Q: What is the target, and where is the binding site? These are the starting sequences.

Target: MDEPIKMSSAEKLTPLIEGLQARKIKFESPSVGKAEIHRDWHDLYVVLEGRAKVQLGELSGQIDEVSVGELRSNEMKVEQEIELTEGDILLIPAGVAHRTIVDSFYLQWVFKIPRVRG

Binder: SIDDDPRFELLGEKDIPADPNNIASATFKVYRDRETGLMYLVVDYFDADTGEFLRRLILALDGSANQ

Here is the predicted structure of the unmutated complex.
């Protein structure tokens, strides 16, 4: 078994092995996230506390590439909505538009998992 | 191996298929260690053309609400 990497408190994206990154995100008040696409990264959400809704679909309106492979918009066409609560895990494949809606308290890990050539 | 050890309970599994630009497929598994309560993310990558195992990543996930 490969050696595990434990992380307890990471408020910023933290580089791990082979490009893998992780961040713990806390929301303490209502929030509607900007719609995003990550072209080179899969997102894995691990819900620690609270609840959120994740909308999945396609970006619409004005789409800004804020850095290479990172797209954002204030608008998206919602094709699916998933409610997350403590203990849930959601994998958002690279290239899928998504945004997170929080009504109150919500705490999650986000792992950025690279696409791998081979 | 964590995959064969009854100490670890498989909580979920997801596959991402390979794509035509020579991007490996991946299998994501989340386990819980029944003895400690810690969770682990396991990612296996497989060659896009041959399906041969390439590598495994393992991460321990902190389930604590307080940091």
């Amino acid at each position: 078994m490969d050696e595990p990497i434990k992380m307890s408190s990471a408020e910023k994206l933290t580089p791990l092995i082979e490009g893998l990154q992780a961040r713990k995100i806390k929301f303490e008040s209502p929030s509607v996230g900007k719609a995003e696409i990550h072209r080179d990264w899969h997102d894995l959400y691990v819900v620690l506390e609270g609840r959120a809704k994740v909308q999945l679909g396609e970006l619409s309106g004005q789409i800004d590439e804020v850095s290479v492979g990172e797209l954002r918009s204030n608008e998206m066409k919602v094709e699916q909505e998933i409610e997350l609560t403590e203990g849930d895990i959601l994998l958002i494949p690279a290239g899928v538009a998504h945004r997170t809606i929080v009504d109150s308290f919500y705490l999650q890990w986000v792992f950025k998992i690279p696409r791998v050539r081979g | 191996s964590i995959d064969d050890d009854p100490r670890f309970e498989l909580l979920g599994e997801k596959d991402i298929p390979a794509d035509p630009n020579n991007i490996a497929s991946a299998t994501f598994k989340v386990y819980r260690d029944r003895e400690t309560g810690l969770m682990y993310l396991v990612v296996d990558y497989f060659d896009a053309d041959t399906g041969e195992f390439l590598r495994r990543l393992i991460l321990a996930l902190d389930g604590s609400a307080n940091q």

A: The target is a JmjC domain-containing protein from Thermotogaceae. Its site spans largely hydrophobic strands, including L44, I89, L91, W109, F111 and I113, a helix bearing L13 and I17, nearby L20, and the tail from R115 to G118. The 67-residue minibinder starts without a reliable docking position. All structures and outcomes here are model predictions, untested by experiment.

Q: What does I23A/A60T do to the binder?

A: It scores below the start. It trims a loop side chain and adds a hydroxyl on strand 4, but neither design docks reliably, so contacts cannot explain the drop.

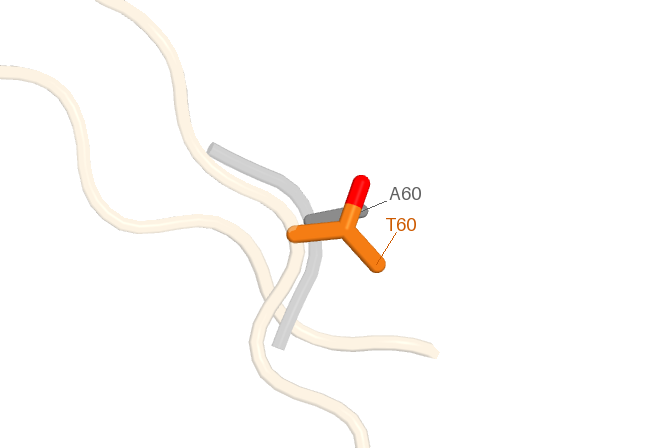
A60T with the old binder laid onto the new pose, old side chain gray and new orange; target residues, otherwise blue, are too distant to appear. Here and below, any dashes link polar atoms that lie close in one sampled model; the description keeps to bonds found in a majority of the models.

Q: And G12F, on strand 1?

A: It scores about level with the start. The binder gains an aromatic ring, but its placement stays uncertain, and the mutation is not kept.

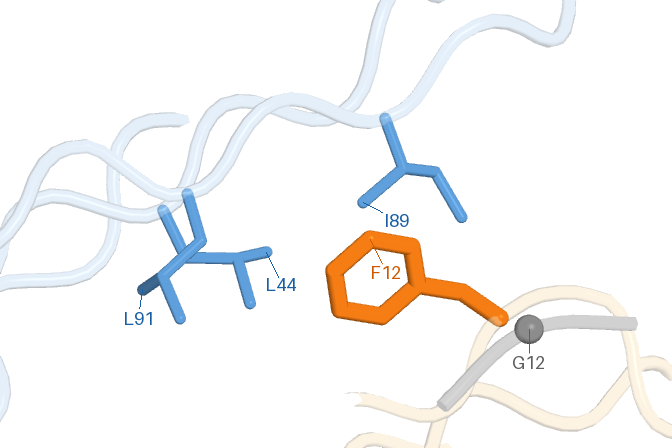
G12F beside target L44, I89 and L91.

Q: What about D62E, in the loop after strand 4?

A: Predicted affinity is essentially unchanged. Glutamate keeps the charge on a longer side chain, and there is still no dependable interface to interpret.

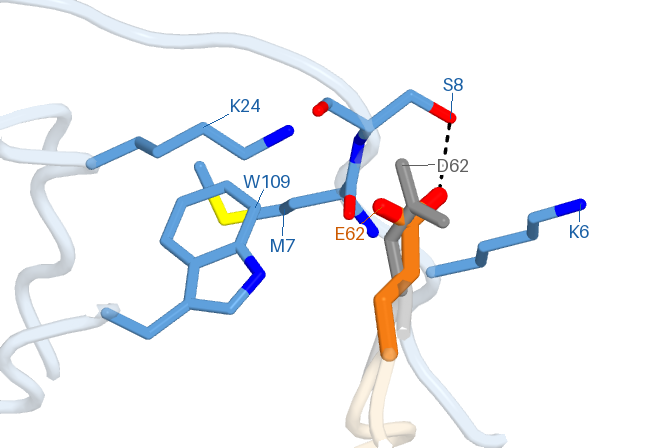
D62E near target K6, K24 and W109.

Q: How does Y45V fare?

A: It underperforms the start in silico. Valine generally suits strands, but it replaces a large ring on strand 3. Without a trustworthy pose, the cause remains open.

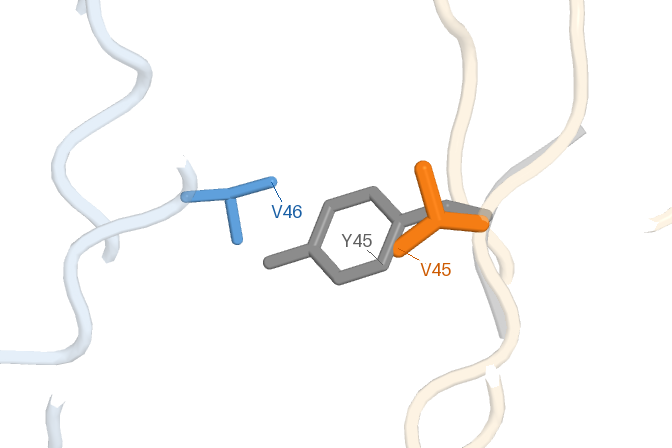
Y45V near target V46, with the old binder laid onto the new pose.

Q: And F28V, on strand 2?

A: It is predicted to bind far better and becomes the best design so far. The binder now adopts a defined pose, with V28 against target I113. Phenylalanine was probably too bulky here, whereas compact valine may let the two hydrophobic surfaces meet.

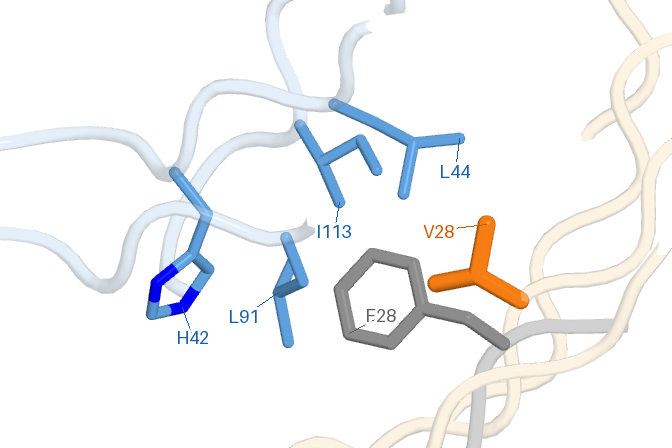
F28V among target H42, L44, L91 and I113.

Q: What happens on adding I23Q/A24W?

A: The pair is expected to hurt. Binder I23 lay against target R115 and R117, while Q23 has no stable partner. W24 reaches target I113 and P114, but A24's backbone hydrogen bond to target V116 is gone. The pose shifts, and binder N22 releases target G118. A looser hold on the tail may outweigh the new packing, though neither mutation is isolated.

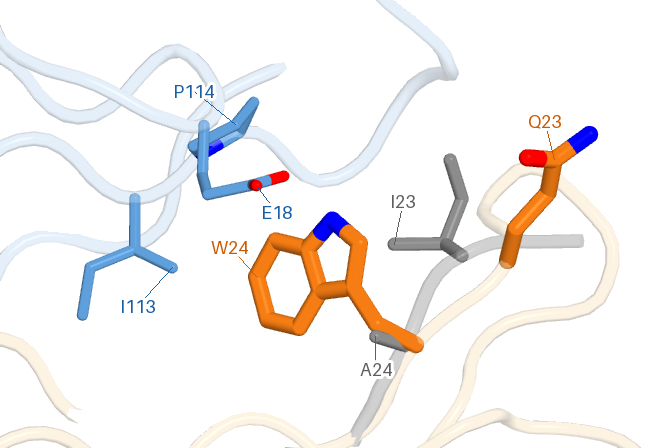
I23Q/A24W with target E18, I113 and P114, the old binder laid onto the new pose.

Q: What about L57F/D62S?

A: It scores far below the best design so far. Binder L57 rested on target L20, D62 had no lasting contact, and the variant no longer docks reliably. Either mutation could be responsible.

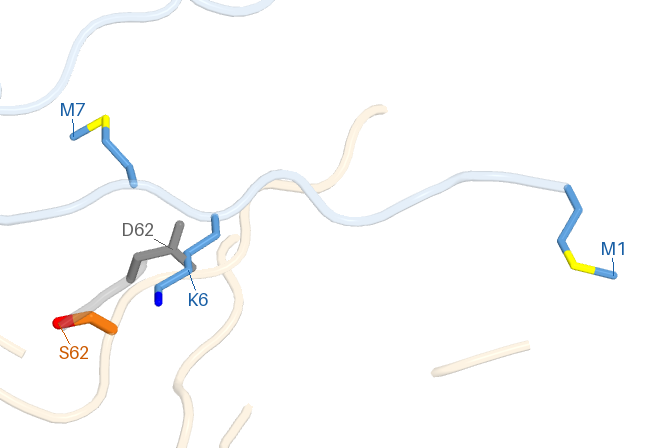
D62S near target M1, K6 and M7.

Q: And K14F/L41Y?

A: Predicted affinity is much lower. Binder K14 touched target I89 and L91, and L41 touched target F111; now the placement is uncertain. Two added rings may crowd the interface, but their effects cannot be separated.

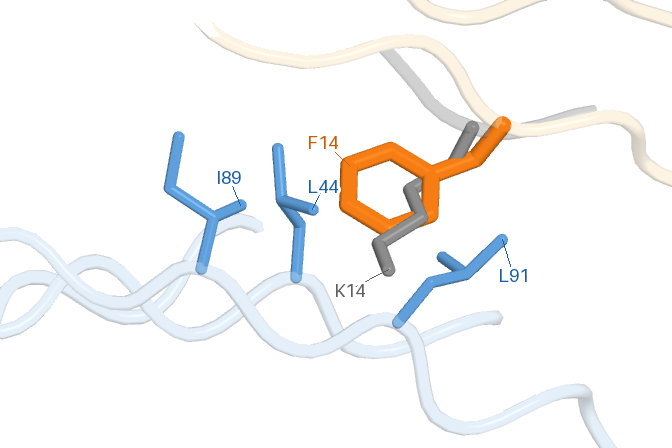
K14F beside target L44, I89 and L91.

Q: What does the loop mutation N22D do?

A: It is predicted to bind worse. D22 forms a salt bridge with target R115, but the backbone pairing slips: target G118 now bonds to binder N21 instead of position 22, and target V116 to binder I23 instead of A24. N21 also loses its bond to target R117. The rearrangement may cost more than the charge pair returns.

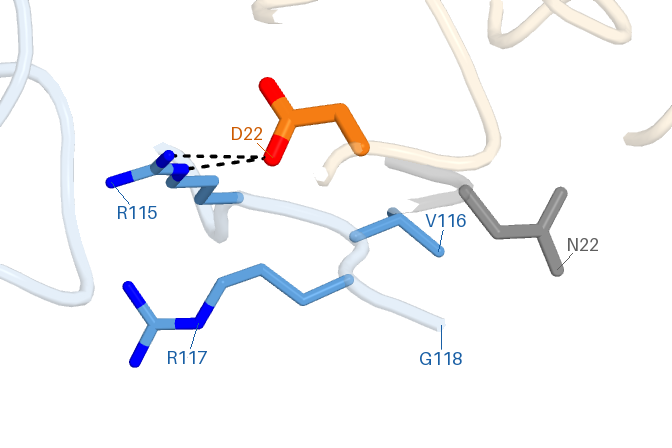
N22D along target R115 to G118.

Q: How about L57Y, on strand 4?

A: It underperforms badly in silico. Leucine's contact with target L20 gives way to an unresolved pose. Together with the variant containing L57F, this suggests that an aromatic ring fits poorly here.

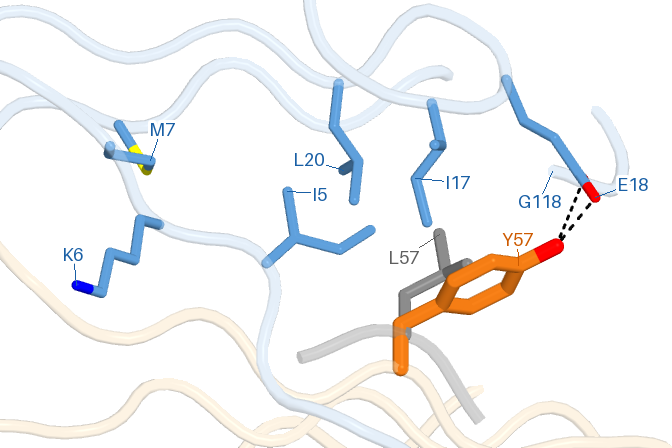
L57Y near target I17, E18 and L20.

Q: And D62M?

A: It is expected to hurt greatly, and reliable docking is lost. D62 had no persistent target partner, so contacts do not explain this. An acidic side chain might support the binder's own loop.

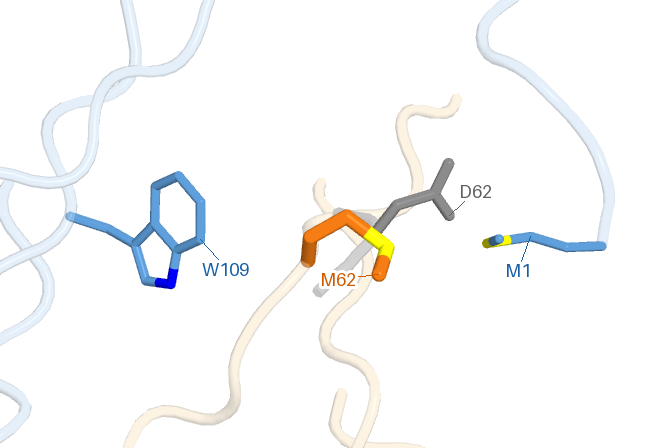
D62M near target M1 and W109, with the variant laid onto the earlier pose.

Q: What comes of N22D/L61F?

A: It scores above the best design so far, and both mutations carry forward. Binder F61 lies against target W109 and F111, as leucine did. The pose shifts, and D22 again trades the backbone bond to target G118 for a salt bridge with R115. Since N22D alone scores lower, L61F appears to make the difference in this pairing, perhaps by offering aromatic neighbours a broader surface.

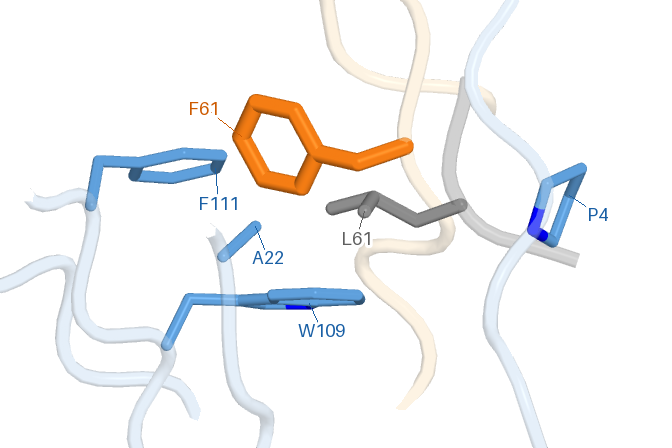
L61F with target P4, A22, W109 and F111.

Q: What does G12F do in this background?

A: Predicted affinity is higher, and the mutation is kept. Glycine only grazed target I89, whereas F12 covers target L44, I89 and L91. Binder V43 also gains target I113, and binder Y45 bonds to the backbone of target P114, though a few other contacts lapse. G12F was neutral earlier, so the ring probably helps only once the binder is seated.

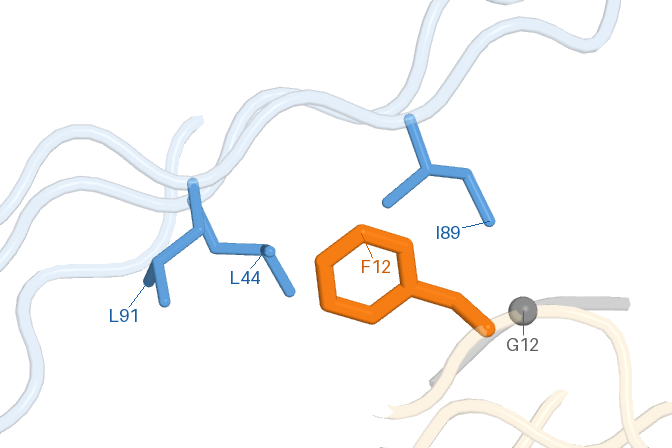
G12F with target L44, I89 and L91.

Q: And I16Y, further along strand 1?

A: It is predicted to bind far worse. Tyrosine touches target H42 and L91 just as isoleucine did, while target L91 loses binder K14 and gains binder V28. Crowding is possible, but these modest changes do not explain so large a drop.

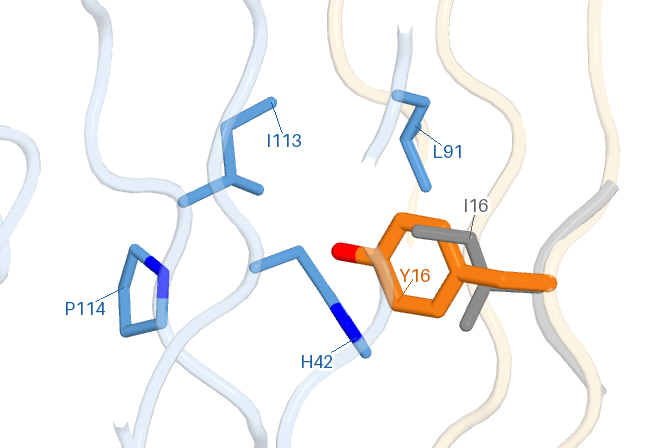
I16Y among target H42, L91, I113 and P114.

Q: What about F12N?

A: It scores far lower. N12 retains only target I89, losing L44 and L91, and the pose moves. A small polar amide is presumably a poor cover for this hydrophobic patch.

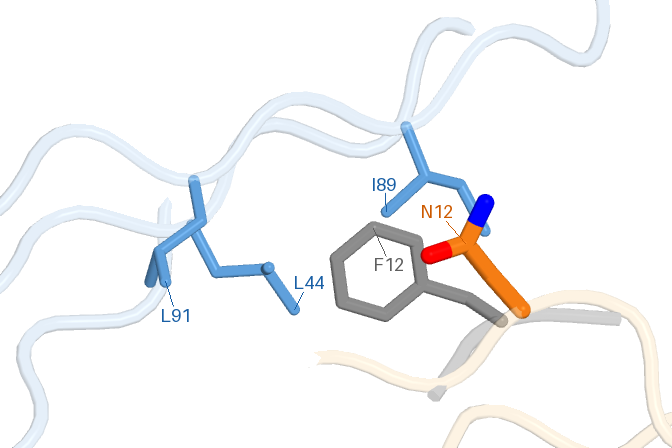
F12N beside target L44, I89 and L91.

Q: How does D22E compare?

A: It scores about the same, so D22 stays. Glutamate preserves the salt bridge with target R115 and adds contact with target V116, suggesting that either acid can serve in this pose.

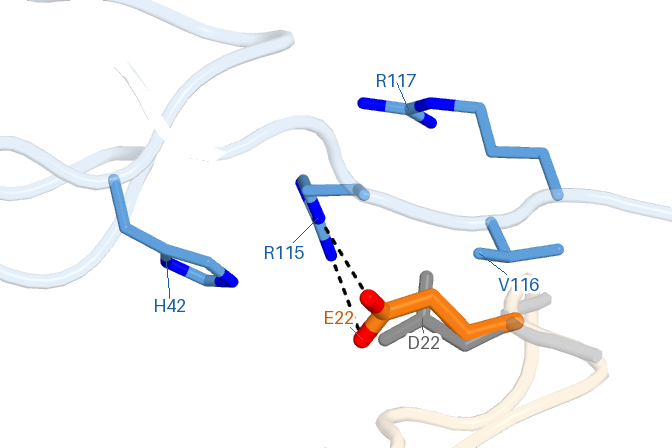
D22E near target R115, V116 and R117.

Q: And R55E, on strand 4?

A: It outperforms the best design so far in silico and is kept. Arginine touched target L13, while glutamate reaches both L13 and I17. The shorter side chain may fit the helix more closely. Reversing the charge could also matter, though no new salt bridge appears.

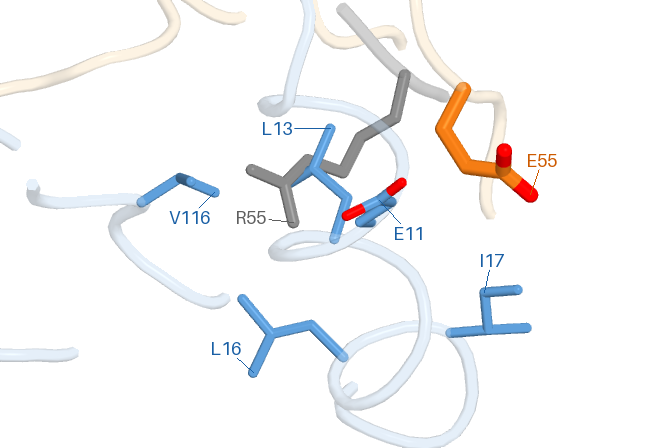
R55E near target E11, L13, L16 and I17.

Q: What does V28A/L54P do?

A: It is expected to hurt. Binder V28 sat against target L44 and I113, which alanine only brushes, and binder L41 loses both as well. P54 gives up leucine's faint contact with target L13. Alanine may leave a gap and proline may disturb strand 4, but their shares are unknown.

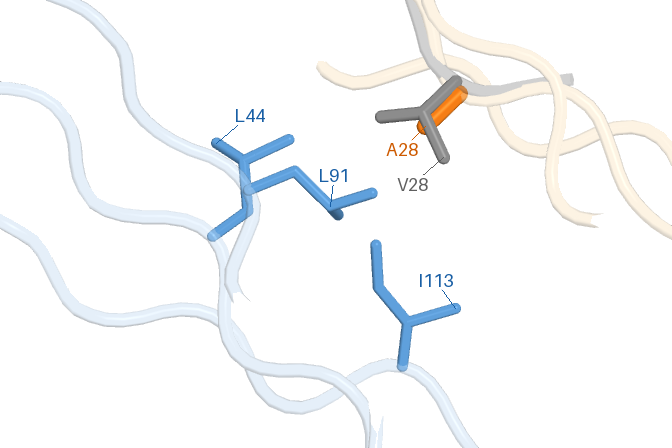
V28A beside target L44, L91 and I113.

Q: Which design ranks highest overall?

A: The one carrying G12F/N22D/F28V/R55E/L61F, which scores far above the start and has a confidently predicted interface.

Its sequence is: SIDDDPRFELLFEKDIPADPNDIASATVKVYRDRETGLMYLVVDYFDADTGEFLERLILAFDGSANQ

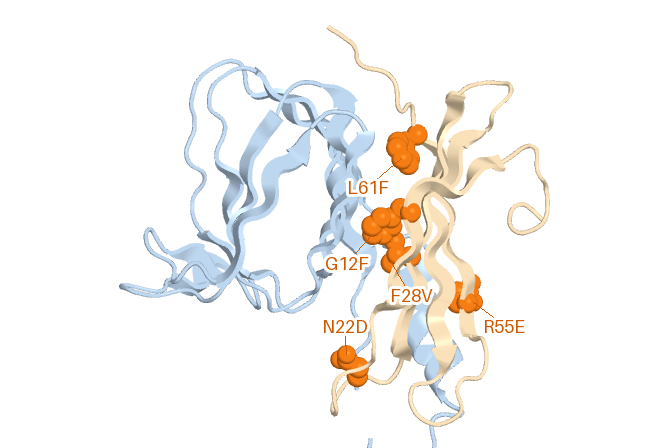
The final complex, target pale blue and binder pale orange, with side chains that differ from the start as orange spheres.

Q: So what does this target want from a binder?

A: The predictions favor a hydrophobic sheet face with carefully sized side chains. On the binder, that means compact valine at 28 against target L44 and I113, phenylalanine at 12 over target L44, I89 and L91, and phenylalanine at 61 beside target W109 and F111. Aliphatic binder residues L41, V43, L57 and L59 surround target L20.

At the edges, they favor binder E55 against the target helix and backbone hydrogen bonds to the target tail. Either acid at binder position 22 can pair with target R115, although that bridge alone brings no predicted gain.

They argue against aromatics at binder positions 16, 28 and 57, asparagine at 12 and methionine at 62. Added bulk is expected to help only where a seated binder has room for it.